# Mutating a minibinder against an SsgA family regulator

The target is an SsgA family sporulation/cell division regulator from Streptomycetaceae.

Target sequence: MVEKREPVTTVVRRVTAAVGIPGELVVPLSAEFCYDMADPYAVRLSFSTLEIEPVVWVFARLLLEEGMHRPVGVGSVLVSPPHWCHRDFMRIVLRSRADEGAARIEVPSVEVGEFLRRSYTLVPPGAESLHVDVDRALAALMDRCE

Starting binder sequence: MSEERRKILEEAREKRKKAKFSELVEYENGSVLVLITDDELIIYYIREDSVKPLIIDKNGRVKVVSVS

The predicted pose of the binder on its target:
């Protein structure tokens, strides 16, 4: 072997999301899903321009996966599969505290499925703990060598 | 124009100065102003007699300004 390549550690997928308050006009925004094997339980959704990604939301990969098949929620986040009359888009609802409202984010379900599938090639479902504890334990032991 | 609406629009103007991205979308009964700052995604639903901001911070926490 005369050549060494850097390993792939992240999956990135750009999508067009539709964002708004329920009942109001939705706005198409460029968004990006990101998965990093160093944080294997989580996925990130950010809204960006071509040059900026200033807003990043972090939530469980499992929540996103289950939400493709049935409505599921954890805390203020609800993920729902495509409705029968809108079969191309899944929904992420971010709720504020009680009676302060909610944001609805619609994303193409095919794109989310592909993003998740690629993330599973980095870290299969159920193997997440193998990627978090070892790296953190080694970093903590090596940090501030005394 | 109500005092609440005026206050919110003045805040929107100040937020726009700090925004890395801004876009105004007009439709039949009003406008939508989209701002992305270092810390927030903000969408203002602007109508003749009201404005309703949606604010989503970098942690995914949502605030819709109270209707009062």
């Amino acid at each position: 072997m005369v050549e060494k390549r850097e390993p792939v550690t992240t999956v990135v997928r750009r999508v067009t999301a539709a964002v708004g308050i329920p009942g109001e006009l939705v706005v198409p925004l460029s968004a990006e899903f990101c998965y990093d094997m160093a944080d294997p339980y989580a996925v990130r959704l950010s809204f960006s321009t071509l040059e900026i990604e200033p807003v990043v939301w972090v939530f469980a990969r499992l929540l996103l996966e289950e939400g493709m098949h049935r409505p599921v929620g954890v805390g203020s986040v609800l993920v729902s599969p495509p409705h029968w009359c809108h079969r191309d888009f899944m929904r992420i609802v971010l709720r504020s505290r009680a009676d302060e409202g909610a944001a609805r984010i619609e994303v193409p379900s095919v794109e989310v499925g592909e993003f998740l599938r690629r993330s599973y090639t980095l870290v299969p479902p159920g193997a997440e703990s193998l990627h978090v504890d070892v790296d953190r334990a080694l970093a903590a032991l090596m940090d501030r060598c005394e | 124009m109500s005092e609440e609406r005026r206050k919110i629009l003045e805040e929107a103007r100040e937020k726009r100065k700090k925004a890395k991205f801004s876009e105004l979308v007009e439709y039949e009964n009003g406008s939508v102003l989209v701002l992305i700052t270092d810390d927030e995604l903000i969408i203002y639903y602007i109508r003749e007699d009201s404005v309703k901001p949606l604010i989503i911070d970098k942690n995914g926490r949502v605030k819709v300004v109270s209707v009062s």

All structures and binding outcomes here are computational predictions, and none has been measured.

## Trial 1: L54I and V64I

Each trial mutates the reference, the best design so far, which at first is the starting binder. Binder L54 rests against target G20, I21 and A103. Binder V64 touches target I21 and G101 and shares a backbone hydrogen bond with E100. Both become isoleucine.

Predicted affinity diminishes versus the reference. The variant cannot be placed reliably on the target, so its contacts offer no explanation.

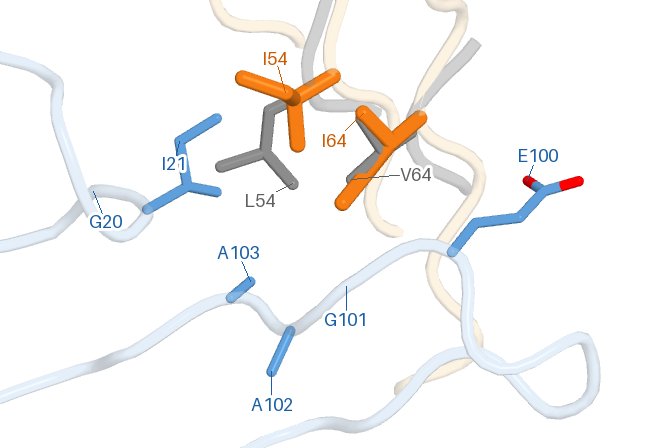
Binder mutations V64I and L54I near target G20, I21, G101 and A103, with old side chains gray, new ones orange and target residues blue. These views use one predicted model apiece and draw its polar contacts as dashes; the text follows the consensus of the predictions, so the two can differ.

## Trial 2: K20Y and V62M

Binder K20, which lies against target I52, becomes tyrosine. Binder V62, nestled among target L94, S96 and A103, becomes methionine.

In the prediction, this variant looks like a worse binder than the reference. No dependable binding mode emerges. The added bulk may be hard to accommodate, but neither mutation can be singled out.

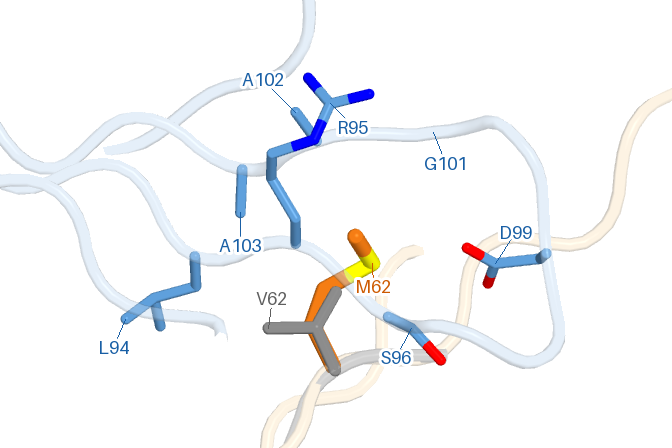
Binder mutation V62M near target L94, S96 and A103.

## Trial 3: Y45F and L54I

Binder Y45 touches target I21 and E24 and hydrogen-bonds to the backbone of I21 and L25. Y45F removes its hydroxyl, while L54I reshapes the side chain facing target G20, I21 and A103.

With both applied, binding is predicted to go down. The pose is uncertain. Phenylalanine cannot make side-chain hydrogen bonds as tyrosine does, but L54I could also account for the loss.

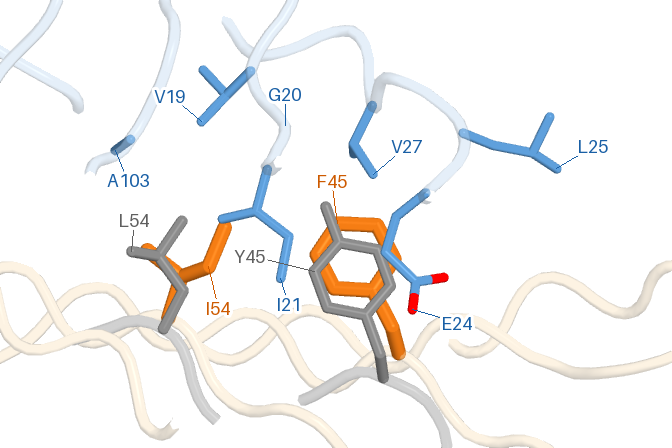
Binder mutations Y45F and L54I near target I21, E24, L25 and A103.

## Trial 4: P53V

Binder P53, in the fourth strand, has no consistent contact with the target. It becomes valine.

We'd expect binding to be much stronger than the reference's, and P53V is carried forward. V53 only grazes target I21, while its neighbor K52 gains packing against target E24. The likely cause lies in the backbone: proline lacks an amide hydrogen and disrupts β-strands, whereas valine favors them. A more regular strand may present binder K52 and L54 better.

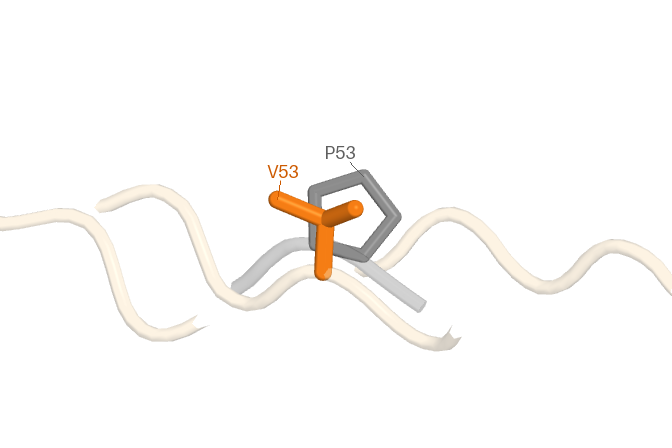
Binder mutation P53V, with no target residue near enough to be drawn.

## Trial 5: I56E and V64M

Binder I56, against target W57 and A103, becomes glutamate. Binder V64, which meets target I21, G101 and the E100 backbone, becomes methionine.

Predicted affinity falls far below the reference's, and the variant's placement is unresolved. Putting a charge against a hydrophobic surface is usually costly, which makes I56E a plausible cause, although V64M may contribute.

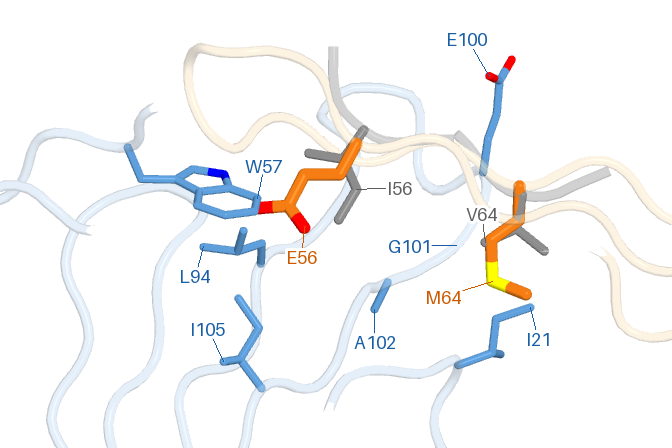
Binder mutations V64M and I56E, laid onto the earlier design's pose, near target I21, W57 and G101.

## Trial 6: K52E and K63D

Two binder lysines turn acidic. K52 lies against target E24 and forms a salt bridge with it, while K63 just brushes target E100.

The modelled variant looks like a worse binder than the reference. Binder E52 now sits near the like charge of target E24, and D63 has no lasting contact. Binder I36 gains target F47, but binder I56 and V64 lose target W57 and I21, respectively. Charge repulsion probably contributes, though the two mutations are not tested separately.

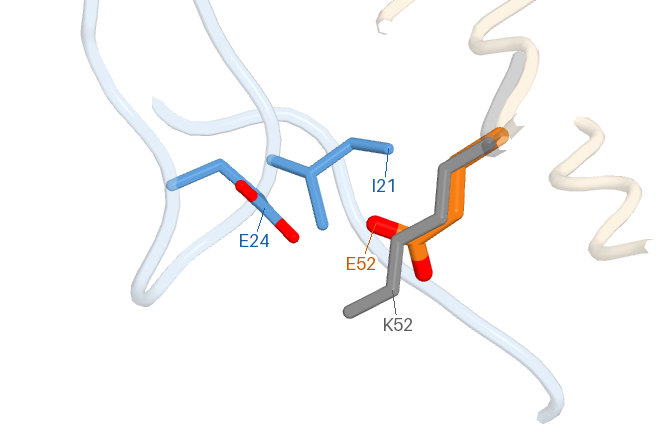
Binder mutation K52E near target I21 and E24.

## Trial 7: V62Y

In the reference, binder V62 touches target L94, A102 and A103, with a backbone hydrogen bond to S96. It becomes tyrosine.

With V62Y applied, binding is predicted to go down sharply. Y62 lies along target L94, R95 and S96 and hydrogen-bonds to their backbone, but no longer meets A102 or A103. The ring seems too large for valine's niche, and new hydrogen bonds need not make up for a lost snug fit.

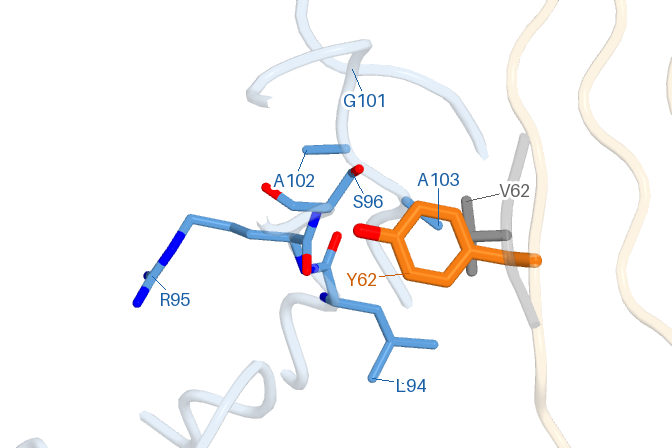
Binder mutation V62Y near target L94, R95, S96, A102 and A103.

## Trial 8: I43A

Binder I43, in the third strand, leans on target V19. It is trimmed to alanine.

We'd expect binding on par with the reference's, so the mutation is not kept. A43 loses the contact, while binder F21 picks up target L29 and binder V32 picks up target V27. These gains may offset the loss, or the V19 contact may matter little.

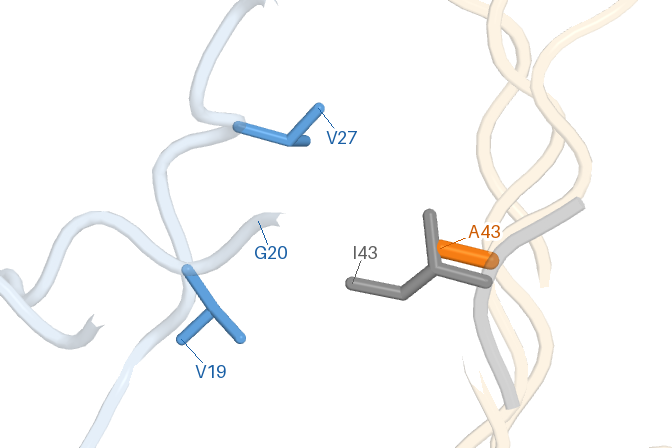
Binder mutation I43A near target V19, G20 and V27.

## Trial 9: L54I

Binder L54, against target G20, I21 and A103, now becomes isoleucine with no accompanying mutation.

Predicted affinity is greatly diminished versus the reference. I54 keeps target I21 and A103 but loses G20, and binder V64 parts from target I21. Leucine and isoleucine are the same size, so shape is the likely issue: branching nearer the backbone appears to spoil the fit.

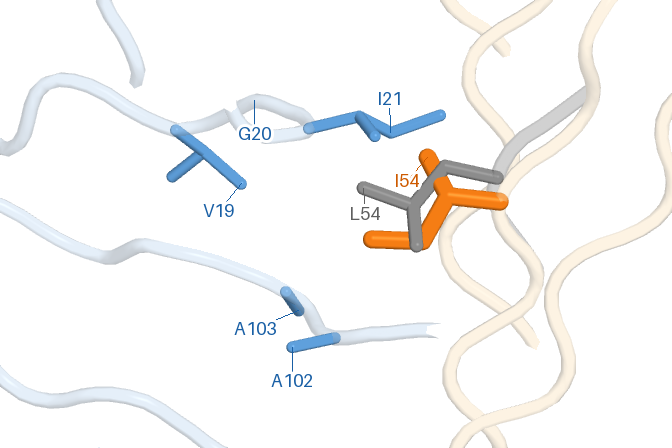
Binder mutation L54I near target G20, I21 and A103.

## Trial 10: E40T

Binder E40, in the third strand, makes only glancing contact with target V55. It becomes threonine.

In the prediction, the variant looks neither better nor worse than the reference, and E40 stays. T40 touches V55 just as lightly, which suggests a peripheral position. A salt bridge appears between binder R61 and target E100 without evident net benefit.

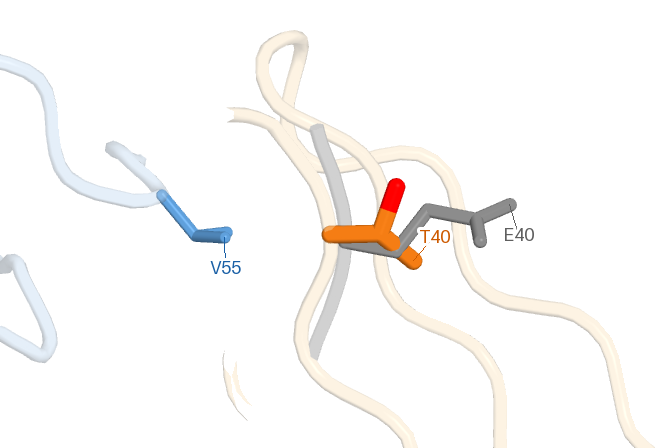
Binder mutation E40T near target V55.

## Trial 11: I36M

Binder I36, in the second strand, scarcely reaches target F47. It becomes methionine.

With I36M applied, binding is predicted to go up, and this variant becomes the reference. M36 settles against target L29 and T49, probably because its longer, flexible side chain spans a gap that isoleucine leaves. Binder R61 again pairs with target E100, but the previous trial suggests that this bridge alone is not enough.

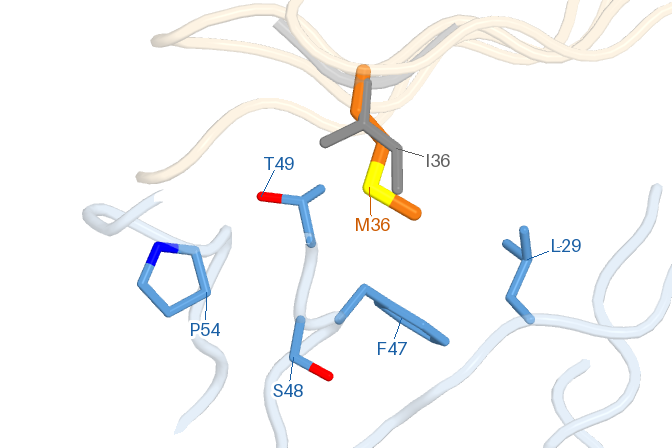
Binder mutation I36M near target L29, F47 and T49.

## Trial 12: M36N and L54Y

Binder M36, touching target L29 and T49, becomes asparagine. Binder L54, touching target G20, I21 and A103, becomes tyrosine.

We'd expect binding to be far weaker than the reference's. With no trustworthy pose, only the chemistry offers clues. Asparagine shortens a nonpolar side chain and makes it polar, and tyrosine may crowd a site already sensitive to shape. Either or both could be responsible.

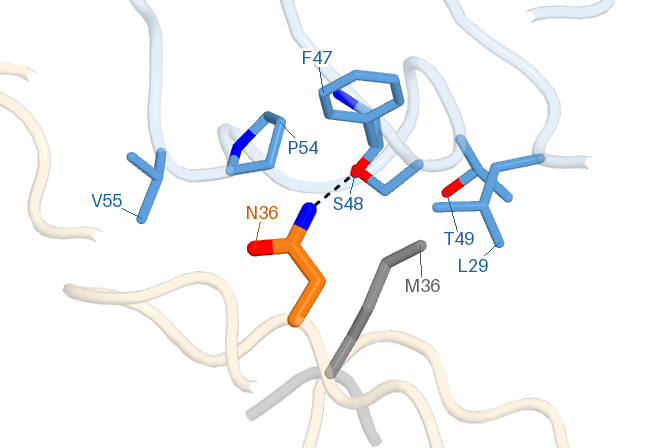
Binder mutation M36N near target L29, F47, T49 and P54.

## Trial 13: I56L

Binder I56, in the fourth strand, contacts target W57 and A103. It becomes leucine.

Predicted affinity improves over the reference, and I56L is kept. L56 retains target A103 and trades W57 for V55. Binder V62 now reaches target W57 and R95, and binder K58 forms a hydrogen bond with target P54, backbone to backbone. Leucine's shape may let this part of the binder settle closer.

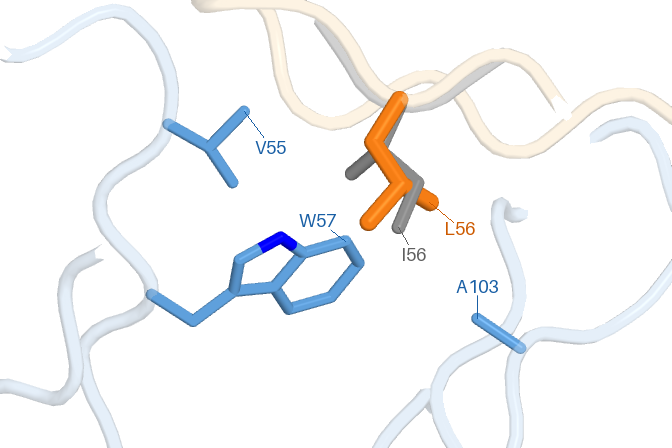
Binder mutation I56L near target V55, W57 and A103.

## Trial 14: K58W

Binder K58, the loop residue whose backbone bonds to that of target P54, becomes tryptophan.

The modelled variant looks like a worse binder than the reference. W58 only skims target P54 and V55, the hydrogen bond is gone, and binder M36 loses the contact it has with P54 in the reference. The large ring may displace the loop, so even a backbone contact can depend on the side chain.

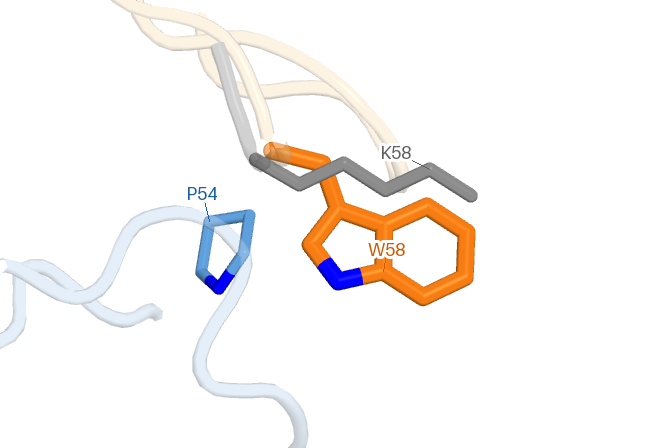
Binder mutation K58W near target P54.

## Trial 15: V25F and V32I

Binder V25, in the first strand, has no stable target contact and becomes phenylalanine. Binder V32, in the second, touches target V27 and becomes isoleucine.

With both applied, binding is predicted to go up, and both join the reference. F25 lies against target V27 and P28, and I32 keeps V27, although binder Y45 loses packing against target L25. Covering more hydrophobic surface is the likely benefit, but the credit belongs to the pair.

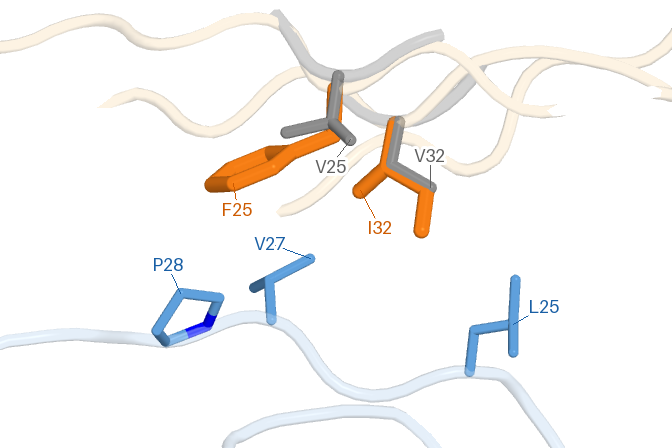
Binder mutations V32I and V25F near target L25, V27 and P28.

## Trial 16: M36I and R61K

Binder M36, now against target L29 and P54, reverts to isoleucine. Binder R61, salt-bridged to target E100, becomes lysine.

We'd expect weaker binding than the reference's. I36 holds P54 but not L29, and K61 makes no persistent contact. Binder K58 also loses its hydrogen bond to target P54, and binder K63 its packing against target E100. Both replacements are shorter, so lost reach may matter at either site.

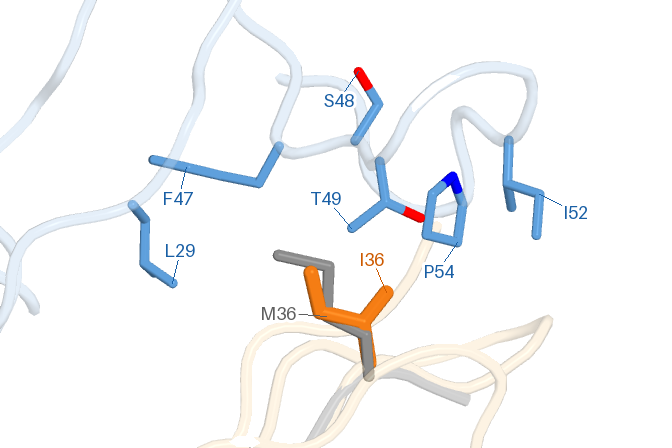
Binder mutation M36I near target L29, T49 and P54.

## Trial 17: M36N

Binder M36, in contact with target L29 and P54, becomes asparagine, this time alone.

Predicted affinity diminishes versus the reference. N36 touches target T49 instead. Binder L56 loses target V55 and A103, and binder K58 loses its hydrogen bond to target P54. A short polar side chain seems a poor match for this largely nonpolar patch, and may unsettle nearby contacts.

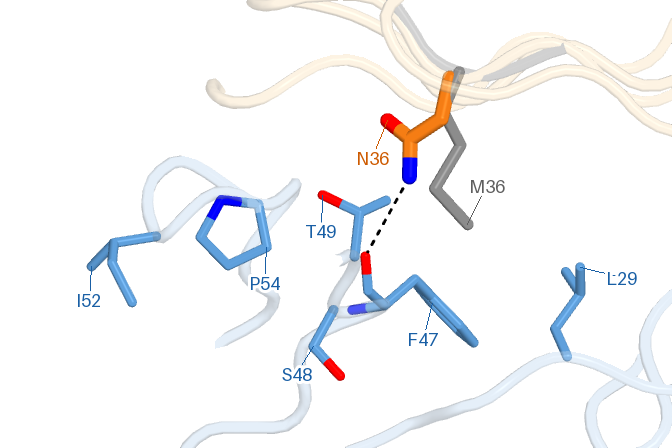
Binder mutation M36N near target L29, T49 and P54.

## The final design: V25F, V32I, I36M, P53V and I56L

The best design overall comes from trial 15. It is predicted to bind far better than the starting binder, and its interface is modelled with confidence.

Final binder sequence: MSEERRKILEEAREKRKKAKFSELFEYENGSILVLMTDDELIIYYIREDSVKVLILDKNGRVKVVSVS

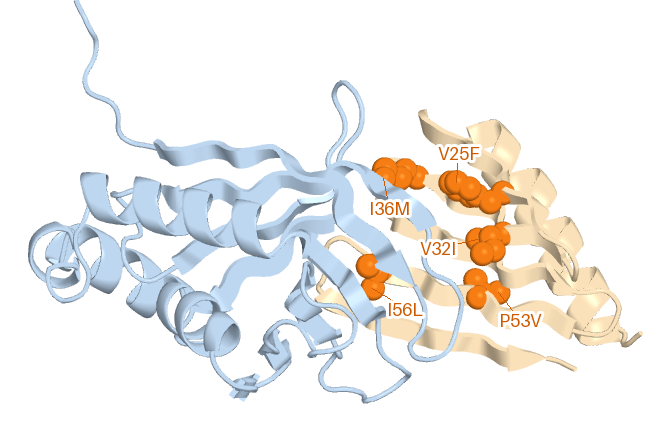
The final complex, with the target pale blue, the binder pale orange and side chains that differ from the start as orange spheres.

## What this target wants from a binder

The predictions favor a β-sheet with closely fitted hydrophobic side chains. They prefer leucine to isoleucine both at binder position 54, against target G20, I21 and A103, and at 56, against target V55 and A103. Binder position 36 does best with methionine, long and nonpolar enough to reach target L29, and position 62 with compact valine. Binder F25 and I32 together extend coverage over target V27 and P28. At binder position 53, strand-forming valine is strongly preferred to proline despite minimal contact.

Around this core, the favored design keeps binder Y45, K58 and V64 hydrogen-bonded to the target backbone, and basic K52 and R61 opposite target E24 and E100. Of these, only K58 is tested alone. Binder positions 40 and 43 tolerate the smaller residues tried.

The predictions argue against tyrosine at binder position 62, tryptophan at 58 and shorter side chains at 36. Less certainly, since the evidence comes from paired mutations, they disfavor acidic residues facing target E24, E100 or W57.